The surface of the DUF4325 domain-containing protein covered by this antibody Fv is formed mainly by helices and an adjoining strand, where charged side chains lie among hydrophobic ones. All structures and binding effects described here come from computation, and none has been measured.

Target sequence: MVLVQISNHVGRCYSNEDGKIIKDILKSHLDKGHNITVSFKDIDGVTSSFVNTAFIELLNEYEFDFIKKSIRFVNSTKQINDMIKDRFLFEVNRRKNLIIA

Starting Fv: VH: QVQLVQSGAEVKKPGASVKVSCKASGYTFTYYDMHWVRQAPGQGLEWMGYISPDLGSTKYNEKFKGKATMTSDTSASTAYMELSSLRSDDTAVYYCARGEPFLLYFDYWGQGTTVTVSS VL: DIVMTQSPSTLSASVGDRVTITCKASQSIIVLLAWYQQKPGKAPKLLISDAKTLQSGVPSRFSGSGSGTEFTLTISSLQPDDFATYFCQQYYDNVTTFGQGTKLEIK

Predicted complex (target, then binder):
Amino acid sequence: MVLVQISNHVGRCYSNEDGKIIKDILKSHLDKGHNITVSFKDIDGVTSSFVNTAFIELLNEYEFDFIKKSIRFVNSTKQINDMIKDRFLFEVNRRKNLIIA
Amino acid sequence: QVQLVQSGAEVKKPGASVKVSCKASGYTFTYYDMHWVRQAPGQGLEWMGYISPDLGSTKYNEKFKGKATMTSDTSASTAYMELSSLRSDDTAVYYCARGEPFLLYFDYWGQGTTVTVSS
Amino acid sequence: DIVMTQSPSTLSASVGDRVTITCKASQSIIVLLAWYQQKPGKAPKLLISDAKTLQSGVPSRFSGSGSGTEFTLTISSLQPDDFATYFCQQYYDNVTTFGQGTKLEIK
């Protein structure tokens, strides 16, 4: 289990650039088969742009079930957890519909 | 209000199977994982696994692989757990419990279903 | 599997007492620990997540602390409604495990 404290790597969770930094860290650990604990300690909010880039884009390389089993969130809020969950479920369903088309 | 309502108590003979249901209400069923936890008489709690209703995927505690089968019916907002080849040491209360994706702690629980296996 | 060991197994206390229950993990779980209350014949109820985060609707007399391998649940002033069995749970590992329970009895 590896700890990734977001505030050690970005000053705030606003931009796609902030998100890419976190995504690249997560990807390096997922490729090694590590389980990851992501901490939102000292983070007071996140944007949809950050969440999409940091977490949702992992769906480009990994199955959702693998992401779910590999990543934990701590020091978070209900609002942050709900945003991450809702965006994952939306994107997974969107990709199912694109396969049909 | 979030509510998990389980099917009633079951008395079974060794070798039989049982299917326990857990009907969810008060939230979007597909947004949360449904976990199953057993409690043998006078014993502590033991996690059995979960199903993700949106994906249909499951994760089992290795101890219960082959014993338990977890399924769901999204249209009925209901999760199921089937126990096969029952033995007397399968006698327990079986709980369903709601968990967020990425989090394995349980904020809401069903009332429990007592399964008794006796000759 | 990560073994969670609770102490004491049984605790007798009076209304108004400060009560502390300890949970020890066989390896570091950082803060990935929850506390549950279970009354006889009832399902467990989540009290605390991530070692110290009090759940909505849980009285403020409940608090949690600890990190790594040792964790505590504290009830600052015991009430009659607090008579129950308490369980800790780790979710650091993909196989989540519970402590064996601590039964809190009124003296």

Binder residues are marked HC (heavy chain) or LC (light chain), and unmarked residues belong to the target. Numbering is sequential along each chain. Each design is made from the current lead, initially the starting Fv.

## Design 1: LC Val95Ile

Benchmarked against the current lead, LC Val95Ile ranks about equally for predicted binding. Neither side chain makes a lasting target contact from this CDR-L3 position, so the added methyl group has little to act on.

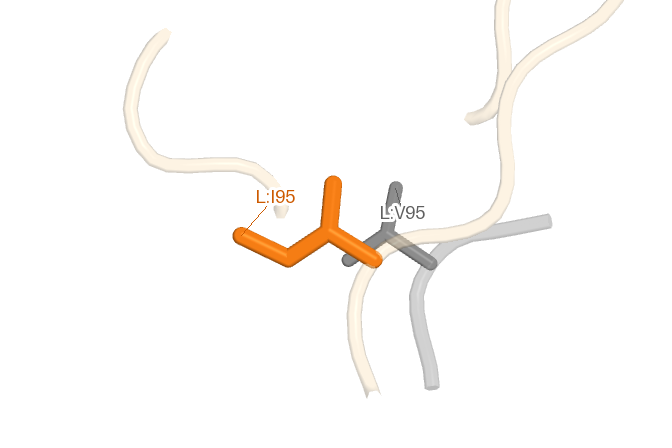
LC Val95Ile, with the old side chain gray and the new one orange; target residues, blue in other close-ups, are too distant to appear. Throughout, dashed lines are the polar contacts of just the one model drawn; only those that persist from model to model count as bonds in the text.

## Design 2: LC Asp93Lys

Under LC Asp93Lys, predicted affinity holds steady. The CDR-L3 aspartate only grazes Arg72, and lysine finds no stable partner. LC Asn94 gains a hydrogen bond to the Lys69 backbone, without evident benefit.

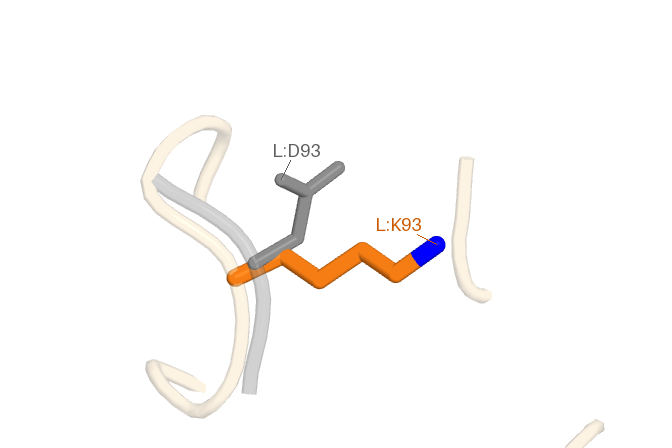
LC Asp93Lys, with no target residue near enough to draw.

## Design 3: LC Asp93Asn

With LC Asp93Asn applied, binding is expected to be maintained. The marginal contact with Arg72 disappears, while HC Tyr31 gains a hydrogen bond to the Leu89 backbone and HC Leu55 meets Glu63. Charge at this CDR-L3 position seems to matter little, and the starting Fv remains the lead.

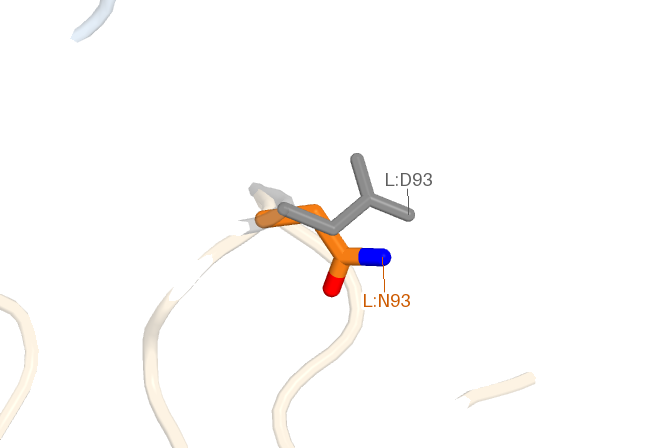
LC Asp93Asn, with no target residue within drawing range.

## Design 4: HC Leu103Asn

Compared with the current lead, HC Leu103Asn ranks higher for predicted binding and is carried forward. The CDR-H3 leucine only brushes Phe73 and Asn81, whereas asparagine hydrogen-bonds to the backbone of Phe73 in the target strand. The backbones of HC Phe102 and LC Asp93 also gain bonds to Arg72, and LC Asn94 bonds to the Lys69 backbone. A short amide plausibly satisfies a polar group on the strand and helps the neighbouring loops settle against it.

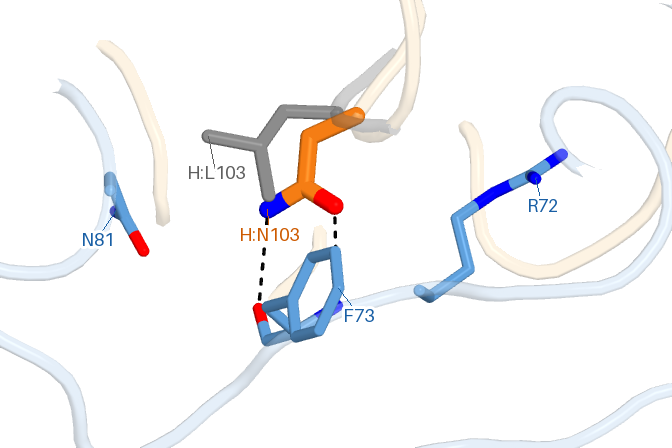
HC Leu103Asn beside target Arg72, Phe73 and Asn81.

## Design 5: HC Pro101Leu

Under HC Pro101Leu, predicted affinity goes up, and the swap joins the lead. Proline in CDR-H3 rests against Lys68 and Lys85; leucine contacts Phe64, Lys85 and Leu89. Its longer side chain probably covers the hydrophobic part of the helices better. Hydrogen bonds also form from HC Tyr32 to Lys85, HC Ser52 to Lys68 and the HC Asp54 backbone to Lys96.

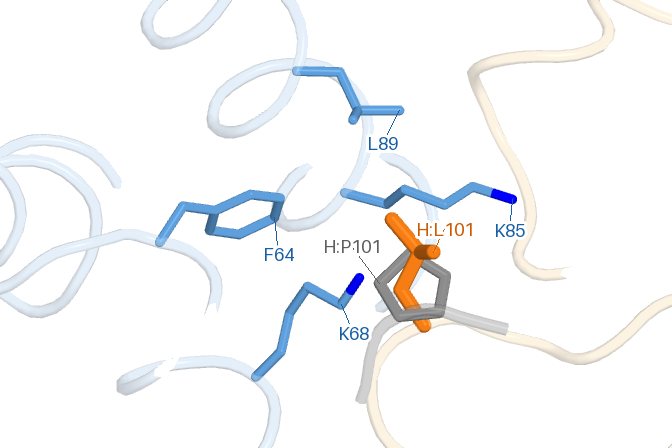
HC Pro101Leu among target Phe64, Lys68, Lys85 and Leu89.

## Design 6: HC Asn103Asp

With HC Asn103Asp applied, predicted binding is greatly reduced. Aspartate loses the bond to the Phe73 backbone and merely skims Lys85. The bonds from the HC Phe102 backbone to Arg72 and from HC Tyr32 to Lys85 also go. Aspartate resembles asparagine in shape but cannot donate a side-chain hydrogen bond, which suggests that the strand calls for a donor.

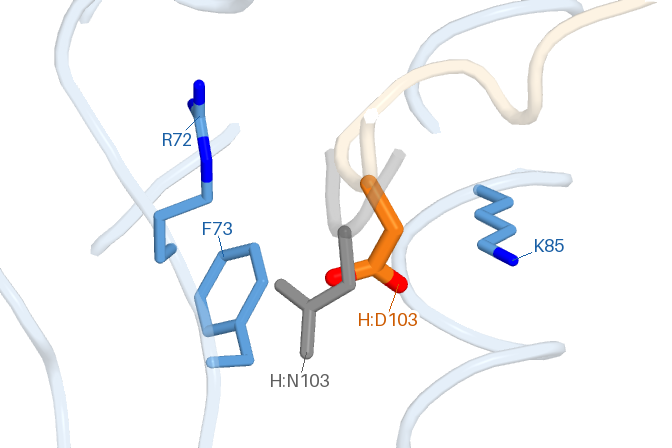
HC Asn103Asp with target Arg72, Phe73 and Lys85.

## Design 7: HC Asn103Gln

Set against the current lead, HC Asn103Gln ranks lower for predicted binding. Glutamine preserves the bond to the Phe73 backbone, but the backbones of HC Phe102, LC Tyr91 and LC Asp93 lose theirs to Arg72. The longer amide apparently reaches its partner at the cost of displacing the surrounding loops.

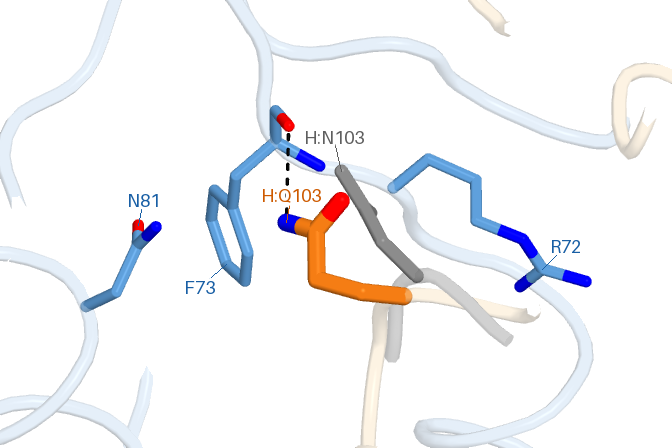
HC Asn103Gln near target Arg72, Phe73 and Asn81.

## Design 8: HC Glu100Asn

Under HC Glu100Asn, computed affinity goes down. The CDR-H3 glutamate forms a salt bridge with Lys85, whereas the shorter, neutral asparagine has no persistent contact. HC Leu101 and HC Phe102 also part from Phe64, so the penalty may reflect both lost charge pairing and looser packing.

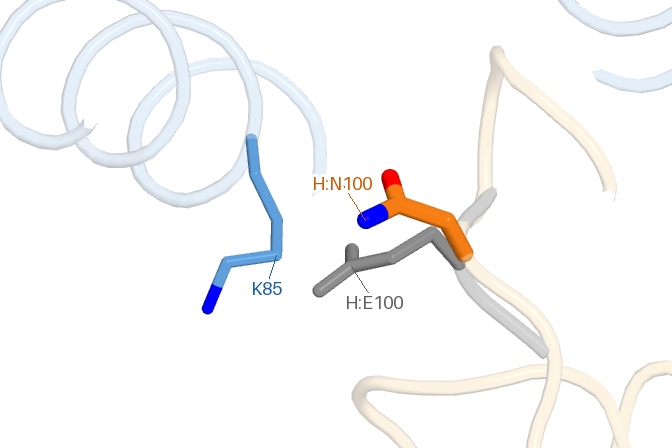
HC Glu100Asn with target Lys85.

## Design 9: HC Ser57Lys

With HC Ser57Lys applied, modelled binding is essentially maintained. The CDR-H2 serine hydrogen-bonds to Asp65; lysine lies against that residue and forms a salt bridge with Glu63. HC Ser52 switches from Lys68 to Asp65, and hydrogen bonds to Lys85 and Lys96 are lost elsewhere. Gains and losses seem to cancel, and the swap is not retained.

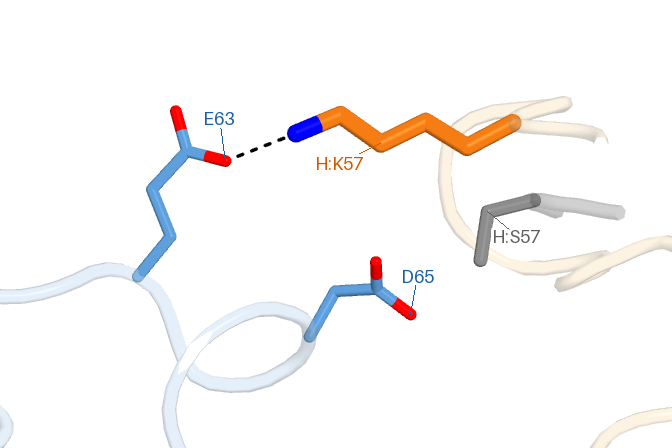
HC Ser57Lys beside target Glu63 and Asp65.

## Design 10: HC Asn103Tyr

Benchmarked against the current lead, HC Asn103Tyr ranks lower for predicted binding. Tyrosine leans on Phe73 and hydrogen-bonds to Asn81, but gives up the bond to the Phe73 backbone. Arg72 loses its bond to the HC Phe102 backbone and its contact with LC Leu32. The ring's new contacts appear not to replace the close fit of a small amide.

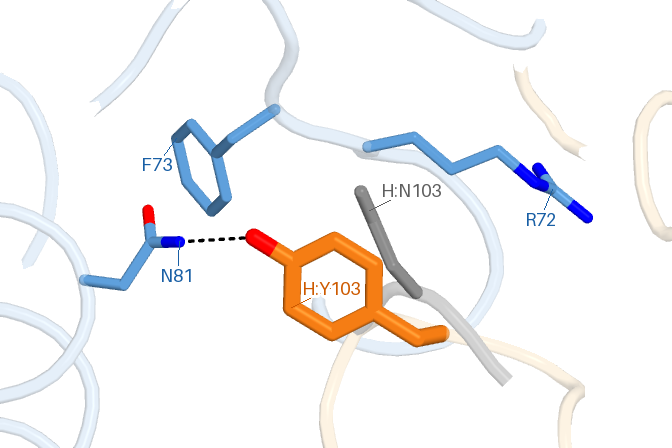
HC Asn103Tyr with target Arg72, Phe73 and Asn81.

## Design 11: HC Leu104Trp

Under HC Leu104Trp, predicted affinity rises sharply, and this design becomes the lead. Leucine in CDR-H3 contacts Arg72 alone, while tryptophan spans Lys69 and Arg72. A broad indole suits the long aliphatic stems and positive ends of such residues, which may explain the gain. HC Lys59 also meets Lys69, HC Leu55 meets Phe64, and the HC Tyr31 backbone bonds to Lys85, although LC Asn94 loses its bonds to Lys69 and Arg72.

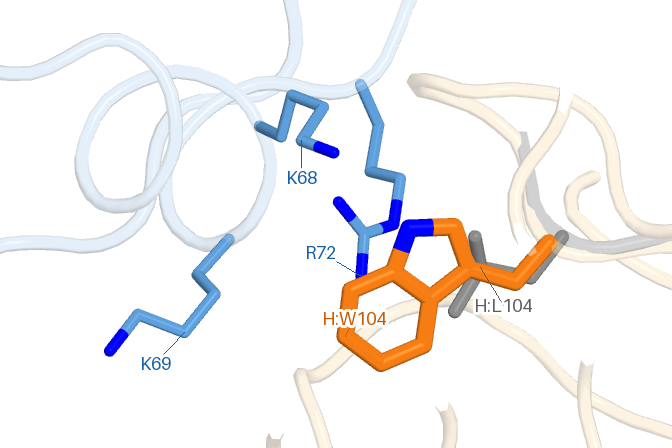
HC Leu104Trp alongside target Lys68, Lys69 and Arg72.

## Design 12: HC Asp54Ala

With HC Asp54Ala applied, binding is predicted to stay about the same. The CDR-H2 aspartate holds Lys96 through a salt bridge and a backbone hydrogen bond, while alanine only grazes Leu89 and Lys96. That pairing seems to contribute little, perhaps because water competes for it. The lead keeps aspartate.

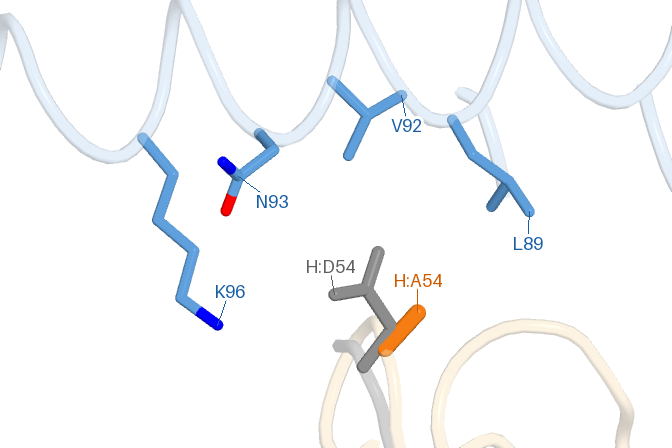
HC Asp54Ala near target Leu89, Val92, Asn93 and Lys96.

## Design 13: HC Ser57His

Relative to the current lead, HC Ser57His ranks about equally for predicted binding and is not adopted. Histidine replaces the hydrogen bond to Asp65 with simple packing. HC Leu55 exchanges Phe64 for Val92, and HC Asp54 loses its salt bridge to Lys96. As with lysine, CDR-H2 seems to rearrange at little net cost.

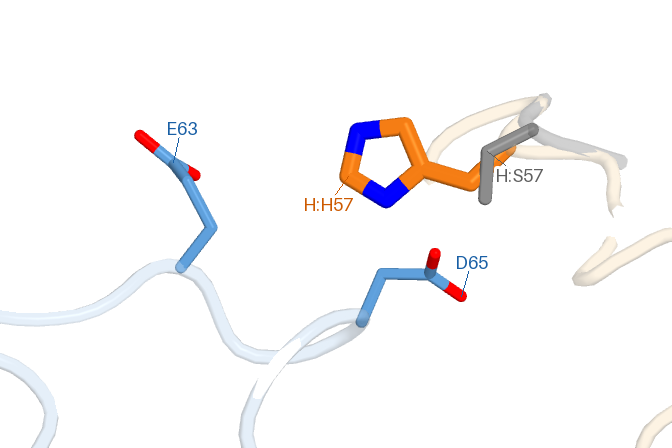
HC Ser57His with target Glu63 and Asp65.

## Design 14: LC Asp93Ser

Under LC Asp93Ser, computed affinity holds steady and the lead is unchanged. Both residues hydrogen-bond to Arg72 through their backbone, consistent with the tolerance of this position for different side chains.

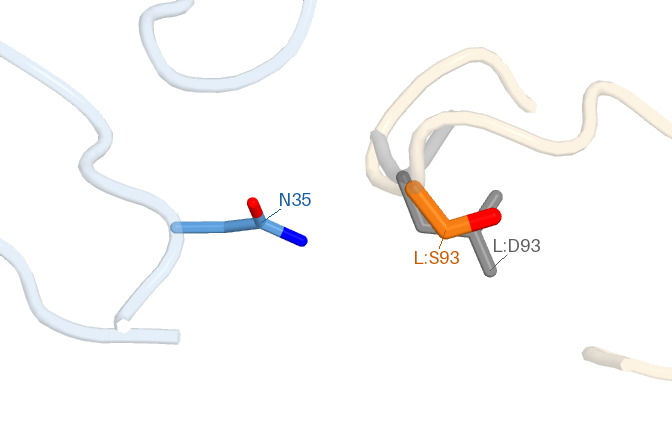
LC Asp93Ser near target Asn35.

## Design 15: HC Phe102Gly

With HC Phe102Gly applied, predicted binding is severely reduced. The CDR-H3 phenylalanine nestles among Phe64, Lys68, Phe73 and Phe88, while its backbone bonds to Arg72. The glycine variant cannot be placed reliably on the target, so its contacts are unknown. Removing the ring probably removes a central hydrophobic anchor.

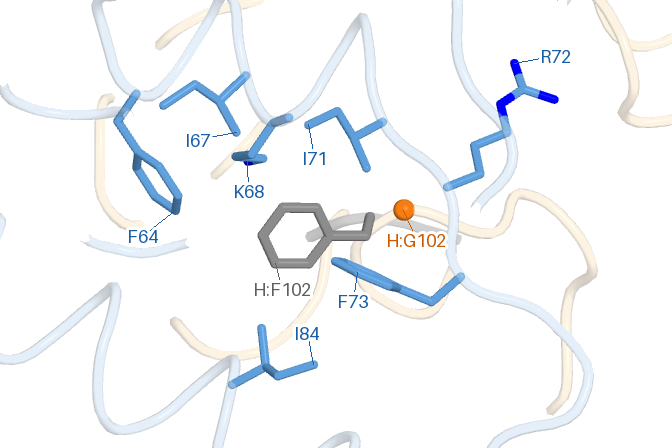
HC Phe102Gly with target Phe64, Ile67, Lys68, Ile71, Arg72, Phe73 and Ile84.

## Design 16: HC Ser52Glu

Compared with the current lead, HC Ser52Glu ranks lower for predicted binding. Serine in CDR-H2 hydrogen-bonds to Lys68, but glutamate scarcely contacts it despite the complementary charge. HC Ser57 loses its bond to Asp65, and HC Leu55 and HC Phe102 leave Phe64. The larger acid may fit poorly or be repelled by Asp65.

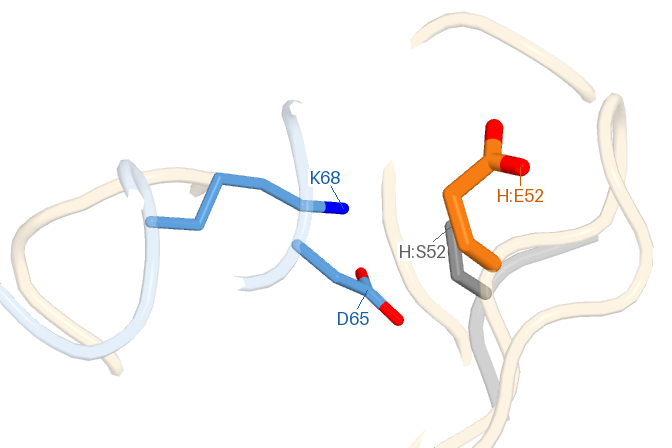
HC Ser52Glu beside target Asp65 and Lys68.

## Design 17: LC Ile30Val

Under LC Ile30Val, predicted affinity hardly moves. Isoleucine in CDR-L1 rests on Thr37, which the shorter valine only just reaches. The contact appears to carry little weight, and isoleucine stays in the lead.

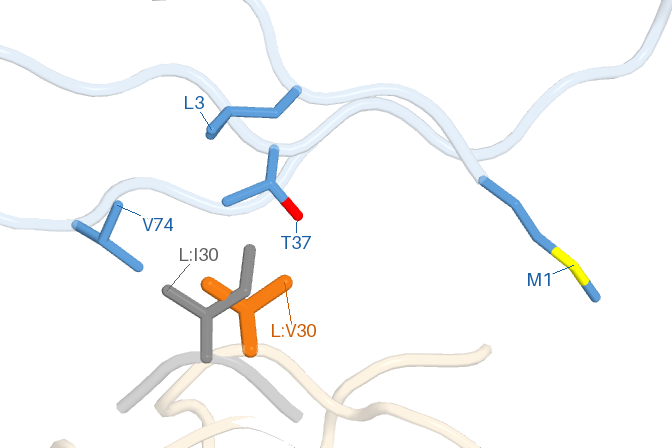
LC Ile30Val with target Met1, Leu3, Thr37 and Val74.

## Design 18: HC Phe102Tyr

With HC Phe102Tyr applied, binding is expected to be much weaker. Tyrosine retains the contacts with Lys68, Phe73 and Phe88 and the backbone bond to Arg72, but loses Phe64. That modest change does not fully explain so large a fall; burying a hydroxyl in a mostly nonpolar pocket is a plausible further cost.

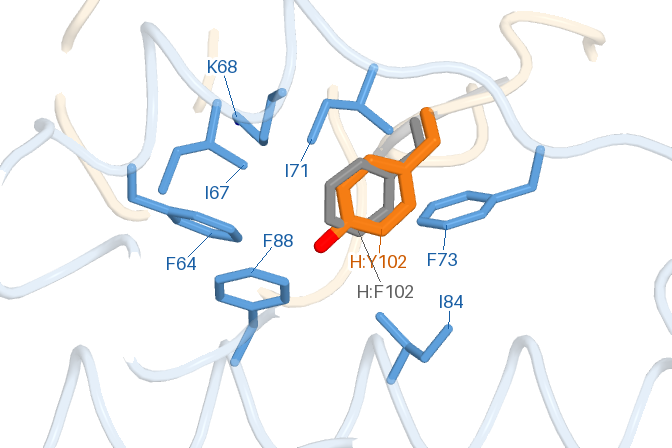
HC Phe102Tyr among target Phe64, Ile67, Lys68, Ile71, Phe73, Ile84 and Phe88.

## The final lead and the target's preferences

The best design of the series is HC Pro101Leu/Leu103Asn/Leu104Trp, which ranks far above the starting Fv for predicted binding and has a confidently modelled interface.

Final Fv: VH: QVQLVQSGAEVKKPGASVKVSCKASGYTFTYYDMHWVRQAPGQGLEWMGYISPDLGSTKYNEKFKGKATMTSDTSASTAYMELSSLRSDDTAVYYCARGELFNWYFDYWGQGTTVTVSS VL: DIVMTQSPSTLSASVGDRVTITCKASQSIIVLLAWYQQKPGKAPKLLISDAKTLQSGVPSRFSGSGSGTEFTLTISSLQPDDFATYFCQQYYDNVTTFGQGTKLEIK

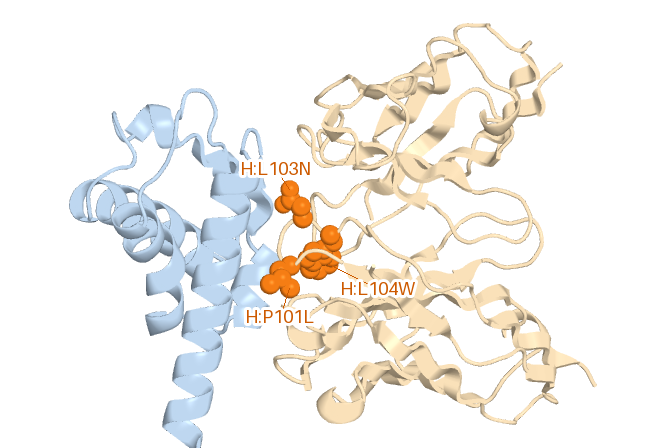
The whole final complex, with the target pale blue, the binder pale orange and the HC Pro101Leu/Leu103Asn/Leu104Trp side chains as orange spheres.

The predictions favor an interface carried by CDR-H3. They call for an acid at HC 100 to pair with Lys85, an aliphatic side chain at HC 101 that reaches Phe64 and Leu89, and phenylalanine at HC 102 in the aromatic pocket. Along the strand, they prefer the short amide of asparagine at HC 103, bonded to the Phe73 backbone, and a broad aromatic at HC 104 across Lys69 and Arg72. In CDR-H2, a small polar residue at HC 52 suits Lys68.

They disfavor removing or hydroxylating the HC 102 ring, replacing HC Asn103 with an acidic, longer or hydrophobic residue, substituting a short neutral amide for HC Glu100, and placing glutamate at HC 52. The swaps tried at HC 54, HC 57, LC 30, LC 93 and LC 95 leave predicted binding about level, even where a salt bridge is made or broken.